# Nanobody mutations against an Intrasporangiaceae N-acetyltransferase domain

The surface covered by the starting nanobody spanned several strands, the helices beside them and a long loop near the target's C-terminus. CDR3 reached the strands, CDR2 lay against the end of an N-terminal helix, and CDR1 met the long loop. The target was an N-acetyltransferase domain-containing protein from Intrasporangiaceae, possibly a single domain of it. All structures and binding outcomes here came from computer prediction, and none was measured.

Target sequence: MPSESQPLVTPIGPDDREWVANILVQEWTSTAVARRGELVEAAGLPGYVARLGGRPVGLVLVDVRDREYEVVAISTTAQRRGIGRALMERCFAEARATACRRVWLVTTNNNIAAIAFYQHVGMDLQALHRHAVRMSRSLKPTIPLRGATGVAIDHELEFELLLPS

Starting nanobody: QVQLVESGGGLVQPGGSLRLSCAASGIEFSYAAAGWYRQAPGKQRELVARSSPNVSPFYADSVKGRFTISRDNDKSTVYLQMNSLKPEDTAVYYCNIRDTLSSNGYGDASWGQGTQVTVSS

The two are predicted to dock like this:
């Protein structure tokens, strides 16, 4: 049954850390995320948890450097739309409140649902990094060669939301 | 479109065994991450085991040594062999299929409708 209530989005606390690490291992094969030629340890990053009725149903992890607000990882574990939007909207609000220049992220060319999702929440394609996954795979060899649609995983797409200064 | 059909649940005595199956269609299964989750009444849905390309399987601590996940790419099917079952294993078991995320990404996972496993005390 669809819930009429919005998911509750709160900052990640100490009691969330084991759950966060487990999701990263399950979905990213490790707690590290490779992108843009860097390997980022993500399990300890700040971010938000989304809850429905007290149950954790999504997470977002962020890394802020030089007023650049990166969404390092976002995942939902429930079969309900709107949870990812709630997480991203909280990130946009924090980035504005802390005077960041933009919110940005990287996804890969095989993640068609992600590409659509980021545009639906208001982000725009800033750059195509051709063959960038080759470096990411050298840092994180568990990155598979192909996605589930059979498409080679080879390119990184950088999306951004520019924020007024 | 992705379709998932689960089977193999049932009623079993403690110490017994069951083998769950999940047949997938509409996807390039050999490249997909396939997993089993479970949900007992009043509890969160939890990951039990996951088989992802190019990595060793993942198991929750509560099932290590008792459960084995395996896959048959030719049949597009993931299995969960459940041995030494305990009453605490009673739950609805759900199959889950998705891409393994290689960088930051977001996407819907495909889920089955679930199969009931009941371990009577």
């Amino acid at each position: 049954m669809p819930s009429e209530s919005q998911p509750l989005v709160t900052p990640i606390g100490p009691d969330d850390r084991e759950w966060v690490a487990n999701i990263l291992v399950q979905e990213w094969t490790s707690t590290a995320v490779a992108r843009r030629g860097e390997l980022v340890e993500a399990a300890g990053l700040p971010g938000y948890v989304a809850r429905l009725g007290g149950r954790p149903v999504g997470l977002v992890l962020v890394d802020v450097r030089d007023r650049e607000y990166e969404v390092v990882a976002i995942s939902t574990t429930a079969q309900r739309r709107g949870i990812g939007r709630a997480l991203m909207e909280r990130c946009f609000a924090e980035a504005r409140a802390t005077a960041c220049r933009r919110v940005w992220l990287v996804t890969t060319n095989n993640n068609i649902a992600a590409i659509a999702f980021y545009q639906h929440v208001g982000m725009d394609l800033q750059a195509l990094h051709r063959h960038a996954v080759r470096m990411s795979r050298s840092l994180k060899p568990t990155i598979p060669l192909r996605g589930a649609t059979g498409v080679a995983i080879d390119h990184e797409l950088e999306f951004e939301l520019l924020l007024p200064s | 479109q992705v379709q998932l059909v689960e089977s193999g649940g049932g009623l079993v005595q403690p110490g017994g065994s069951l083998r769950l199956s999940c047949a997938a269609s509409g996807i390039e299964f050999s490249y997909a991450a396939a997993g089993w989750y479970r949900q007992a009444p009043g509890k969160q849905r939890e990951l039990v085991a996951r088989s992802s390309p190019n990595v060793s399987p993942f198991y929750a601590d509560s099932v290590k040594g008792r459960f084995t996940i395996s896959r048959d790419n030719d049949k597009s099917t993931v299995y969960l062999q459940m041995n030494s079952l305990k009453p605490e294993d009673t739950a609805v078991y759900y199959c889950n299929i998705r891409d393994t995320l290689s960088s930051n990404g977001y996407g819907d996972a495909s889920w089955g409708q679930g199969t009931q496993v009941t371990v009577s005390s």

Residues are numbered sequentially along each chain, without an antibody numbering scheme. Every mutation was made in the nanobody, on the best design so far.

## S103G

The CDR3 mutation S103G was predicted to improve binding and was carried forward. Ser103 had hydrogen-bonded to the target's Trp28 through its backbone, and glycine kept that bond. Elsewhere, nanobody Gln44 gained a contact with target Leu52, while nanobody Tyr106 lost one with target Gly84. The serine side chain was evidently dispensable, but the contacts did not explain the gain.

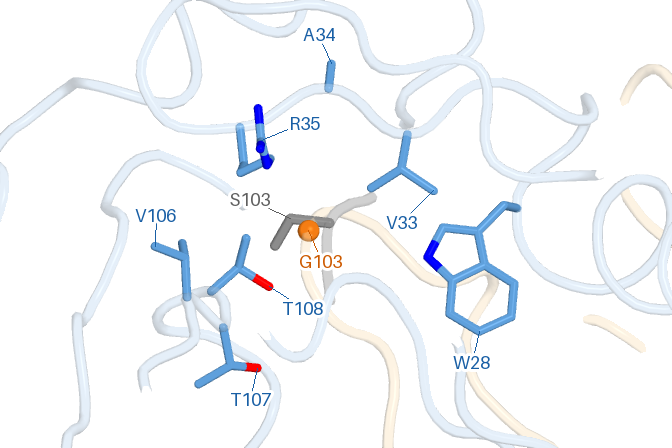
S103G near target Trp28, Arg35 and Val106, with the old side chain in gray, the new one in orange and target residues in blue. Throughout, dashed lines are the polar contacts of just the one model drawn; the text follows the consensus of the predictions, so the two can differ.

## T100M

With T100M, also in CDR3, the modelled interface improved, and this mutant became the best design so far. Thr100 had rested against the target's Pro144, whereas methionine lay against Glu27 and Thr29. Its longer, flexible side chain probably reached nonpolar atoms at the helix end that threonine could not.

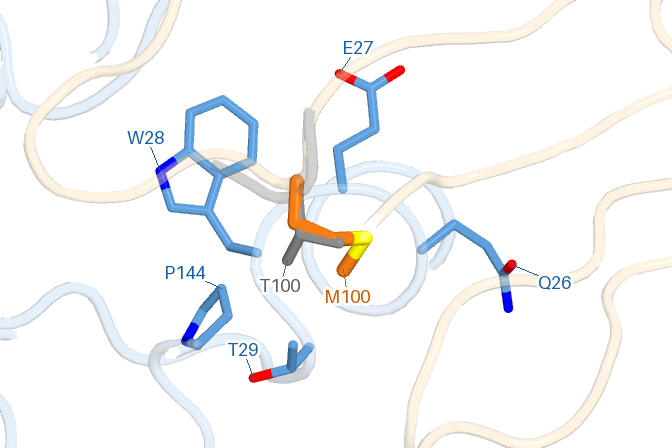
T100M with target Glu27, Thr29 and Pro144.

## Y106W

Y106W ranked lower and was dropped. Tyr106 of CDR3 had contacted the target's Ile74, Ala114 and Phe117. Tryptophan added Thr76, Gln79 and Gly84, but gave up Ala114 and a backbone hydrogen bond with Ile74. Nearby, nanobody Asn104 lost its own backbone bond with Ile74 and its packing against target Leu105 and Val106, though it gained contacts with Val71 and Ala73. The larger ring may have disturbed the fit of the loop against the strands.

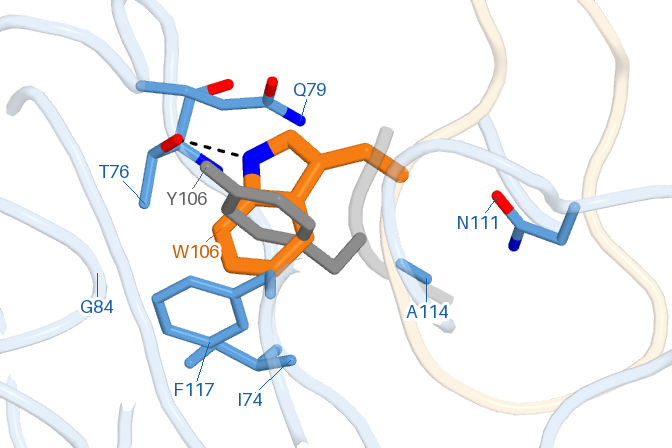
Y106W among target Ile74, Thr76, Gln79, Ala114 and Phe117.

## G107W

G107W was predicted to impair binding and was not kept. Glycine at this CDR3 position had only grazed the target's Asn111, and tryptophan did no more. The neighboring Tyr106 lost its backbone hydrogen bond to Asn111, while nanobody Asn104 gained a bond to target Val71. The added bulk seemingly altered the loop without finding a surface to cover.

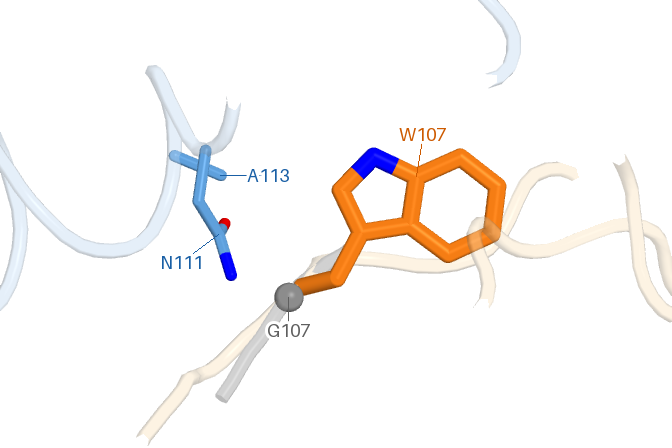
G107W beside target Asn111 and Ala113.

## S52D

The CDR2 mutation S52D was predicted to destabilize the complex severely and was discarded. Ser52 had donated or accepted hydrogen bonds at the target's Gln26, including one to its backbone. With aspartate, the nanobody could not be placed reliably. A carboxylate cannot donate a bond to a backbone carbonyl, and its charge may also have been unwelcome near target Glu27.

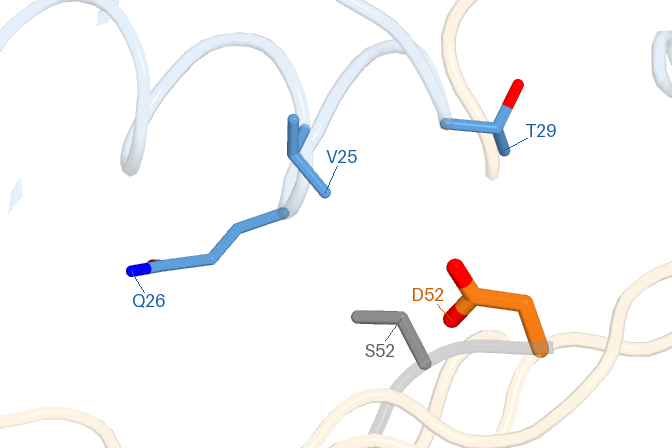
S52D with target Val25, Gln26 and Thr29.

## V55H

The modelled interface deteriorated sharply with V55H, so valine stayed. Val55 of CDR2 had leaned on the target's Thr29. Histidine kept that contact, reached Val25 and hydrogen-bonded to the Thr29 backbone. These added contacts did not account for the decline, although fitting a larger, polar ring here may have carried a cost.

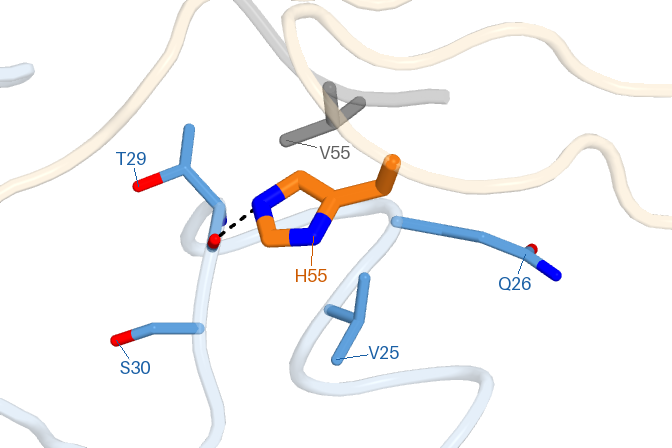
V55H near target Val25, Thr29 and Ser30.

## I27L

I27L, in CDR1, left predicted binding essentially unchanged and was not adopted. Ile27 had been only marginally in contact with the target's Ala148, and leucine sat more fully against it. The two similar hydrophobic side chains appeared interchangeable at this edge of the interface.

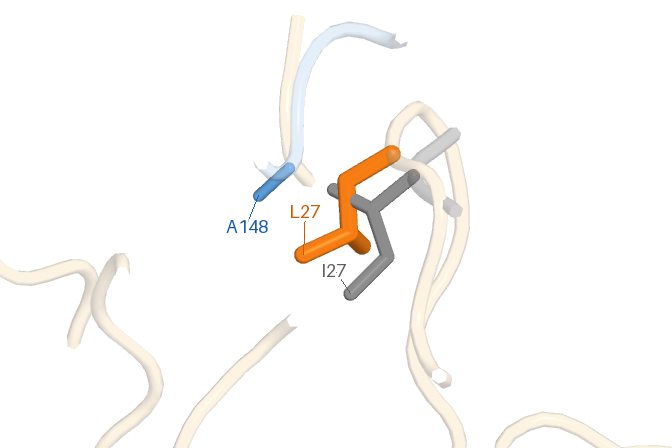
I27L next to target Ala148.

## V55L, F58Y and L101S

The mutant combining V55L, F58Y and L101S ranked far lower and was set aside. In CDR2, position 55 moved from the target's Thr29 to Thr142, and Tyr58 held no consistent contact where phenylalanine had covered Asn22 and Gln26. In CDR3, Leu101 had packed against target Glu27 and Trp28 and shared a backbone hydrogen bond with Glu27. Serine lost this grip and merely brushed Thr108, Asn110 and Asn111. Nanobody Asn104 also lost its backbone bonds with target Ile74 and Val106. Removing the leucine was a plausible cause, but no mutation was tested separately.

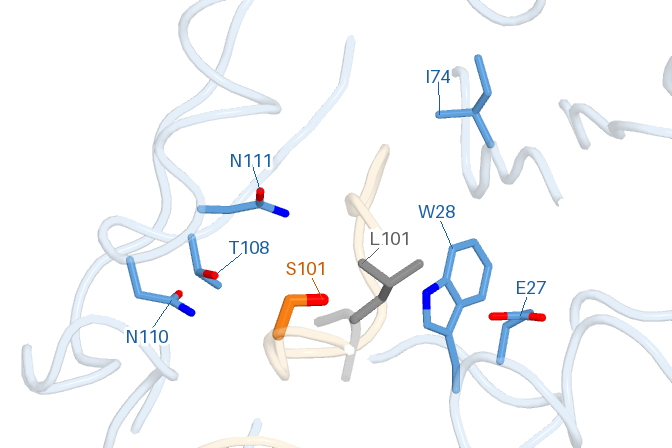
L101S with target Glu27, Trp28, Thr108, Asn110 and Asn111.

## N104F

N104F was predicted to destabilize the complex and was rejected. Asn104 of CDR3 had made backbone hydrogen bonds with the target's Ile74 and Val106, along with a hydrogen bond to Tyr118. Phenylalanine made none of these and instead lay against Ile74, Thr76, Ala114 and Phe117. The whole nanobody shifted, and its Leu101 lost packing against target Glu27. Hydrophobic contact apparently could not replace the polar fit between the strands.

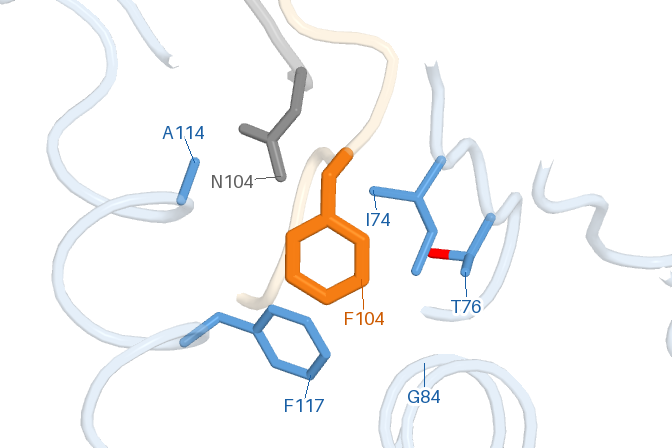
N104F near target Ile74, Thr76, Ala114 and Phe117, with the old binder laid onto the new pose.

## D99I, S102R and Y106I

Together, the CDR3 mutations D99I, S102R and Y106I were predicted to impair binding greatly, and none was kept. Asp99 had hydrogen-bonded to the backbone of the target's Ala148, Ser102 had lightly touched Trp28, Thr108 and Ile143, and Tyr106 had covered Ile74, Ala114 and Phe117. The mutant had no dependable binding position to compare. Losing a polar anchor, introducing a bulky charge and removing an aromatic ring could each have contributed.

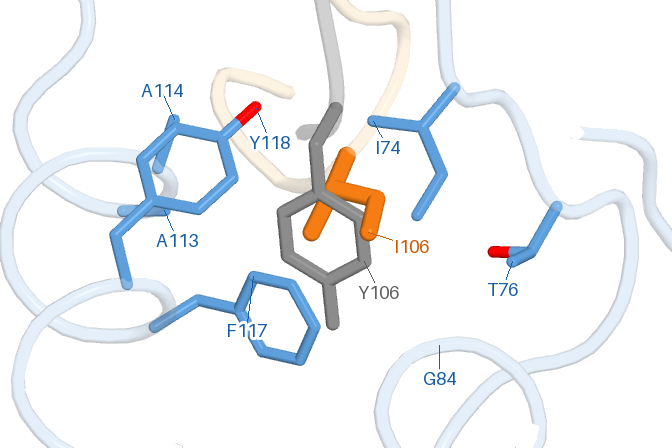
Y106I with target Ile74, Ala114, Phe117 and Tyr118.

## F58W, S102I and G103N

The combination of F58W, S102I and G103N was predicted to stabilize the complex and became the best design so far. Trp58 stayed against the target's Gln26, though it no longer met Asn22. Where Ser102 had made only glancing contacts, isoleucine nestled against target Thr108, Ile143 and Ile153, a largely hydrophobic patch. Asn103 kept the backbone bond to Trp28 and added contacts with Arg35, Val106 and Thr107.

CDR2 also adjusted, with Asn54 and Val55 reaching target Thr142 and Ser52 losing its bond to the Gln26 backbone. Better filling of the space around CDR3 was a likely benefit, but the gain could not be assigned to any one mutation.

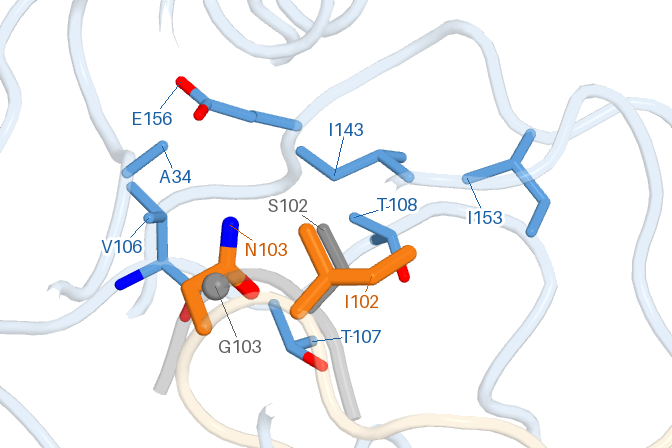
G103N and S102I among target Val106, Thr107, Thr108, Ile143 and Ile153.

## D99E

Predicted binding was impaired by D99E, and aspartate was retained. Like Asp99, glutamate touched the target's Gly147 and hydrogen-bonded to the Ala148 backbone, and it also packed against Ala148. The adjacent Met100, however, lost its contacts with target Thr29, Thr142 and Ile143. Keeping the same bond with a longer side chain may have displaced this stretch of CDR3.

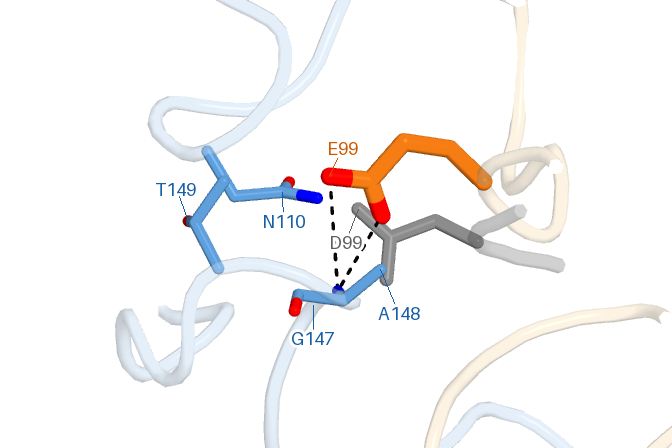
D99E with target Asn110, Gly147, Ala148 and Thr149.

## Y31V

Under the CDR1 mutation Y31V, the modelled interface deteriorated, so tyrosine remained. Tyr31 had lain against the target's Arg146, whereas valine touched Pro144 and Ala148. Other contacts were traded too, with nanobody Asn54 losing its bond to target Thr142 and Ser52 regaining its bond to the Gln26 backbone. An aromatic ring offers arginine a broad, favorable face, which valine presumably could not match.

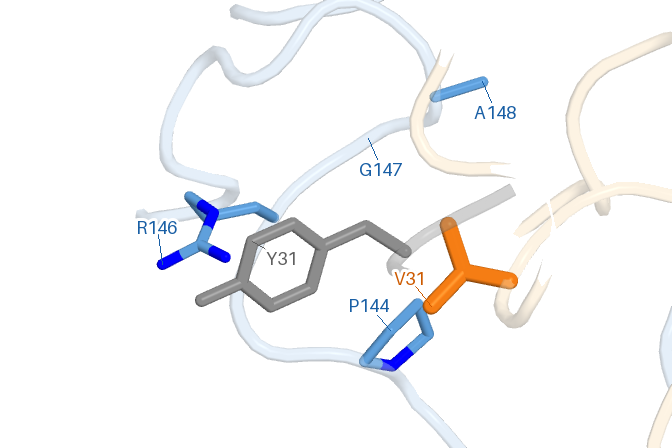
Y31V beside target Pro144, Arg146 and Ala148.

## G105R

G105R ranked much lower and went no further. Gly105 of CDR3 had sat just within reach of the target's Ile74, Thr107, Asn111, Ala114 and Tyr118. Arginine formed a backbone hydrogen bond with Ile74, but the neighboring Asn104 lost its bonds to the backbone of target Val72, Ala73 and Val106, while gaining one to Tyr118. This enclosed position probably had too little room for a long, charged side chain.

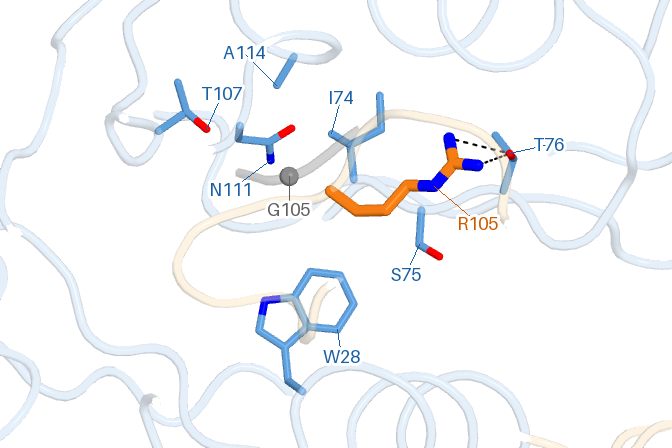
G105R with target Ile74, Thr107, Asn111 and Ala114.

## Y31K, W58G and Y106R

Combining Y31K, W58G and Y106R made the modelled interface deteriorate markedly, and the mutant was discarded. Lys31 met the target's Thr142 and Pro144 instead of Arg146, Gly58 lost the contact with Gln26, and Arg106 still touched Ala114 and Phe117. The nanobody moved on the target, and its Glu28 lost a backbone hydrogen bond with Ala148. Three aromatic side chains had been removed at once, so their individual roles remained unresolved.

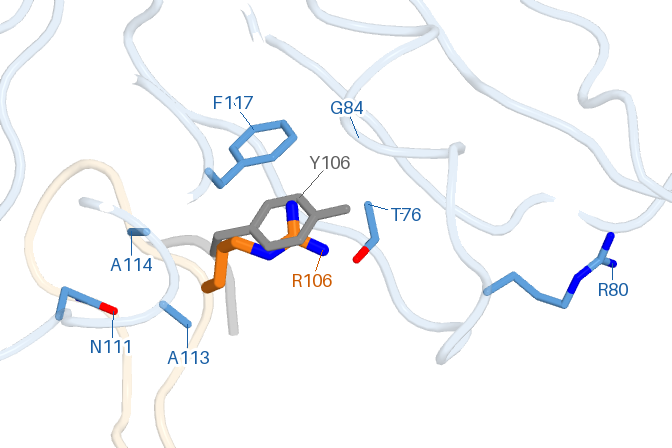
Y106R near target Asn111, Ala114 and Phe117.

## Y31R, R50Q and N103S

The mutant carrying Y31R, R50Q and N103S was predicted to impair binding severely and was not kept. No reliable arrangement of the complex emerged. Previously, Tyr31 had covered the target's Arg146, Arg50 of CDR2 had bonded to the Gln26 backbone and formed a salt bridge with Glu27, and Asn103 had contacted Trp28, Arg35, Val106 and Thr107. Serine at 103 had been tolerated in the starting design, which cast more suspicion on the lost salt bridge or the new positive charge near Arg146, though neither was isolated.

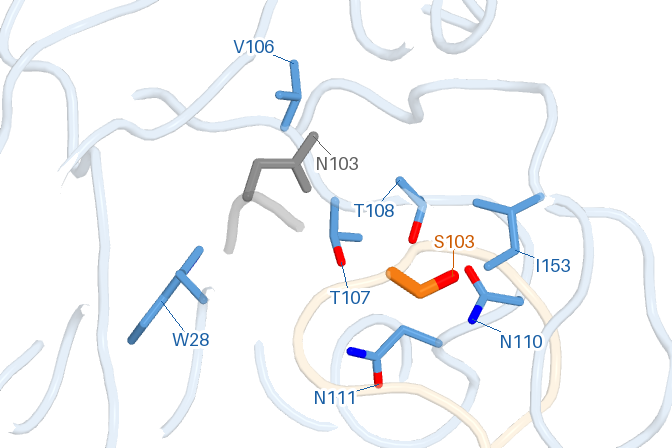
N103S near target Trp28, Val106, Thr107 and Thr108, with the mutant laid onto the earlier design's pose.

## The resulting design

The best design overall differed from the start by F58W, T100M, S102I and S103N, the last reached by way of glycine. It ranked far higher than the starting nanobody, and its interface was predicted with confidence.

Final nanobody: QVQLVESGGGLVQPGGSLRLSCAASGIEFSYAAAGWYRQAPGKQRELVARSSPNVSPWYADSVKGRFTISRDNDKSTVYLQMNSLKPEDTAVYYCNIRDMLINNGYGDASWGQGTQVTVSS

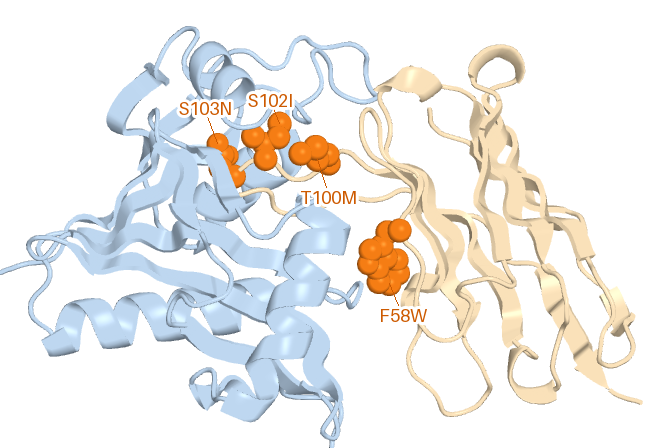
The whole final complex, with the target in pale blue, the nanobody in pale orange and side chains that differ from the start as orange spheres.

## What the predictions favored

The predictions favored a closely fitted CDR3. Its center was the small, polar Asn104, hydrogen-bonded to the target backbone from Val71 to Ile74 and at Val106, with glycine beside it at 105. Around this, the nanobody placed hydrophobic side chains: Met100 against target Thr29, Thr142 and Ile143, Leu101 against Glu27 and Trp28, and Tyr106 against Ala114 and Phe117. Ile102, Asn103 and Trp58 were favored as a set.

On the target's long loop, the models preferred the nanobody's short, acidic Asp99 at Ala148 and its aromatic Tyr31 at Arg146. At the helix end, nanobody Arg50 and Arg98 paired with target Glu27, although neither was tested alone.

The changes to avoid were added bulk at nanobody positions 104 to 107, a longer acid at 99, valine at 31, aspartate at 52 and histidine at 55. New contacts at a mutated residue were a poor guide on their own, and several mutants that gained them ranked lower while losing contacts at the neighboring CDR3 residues.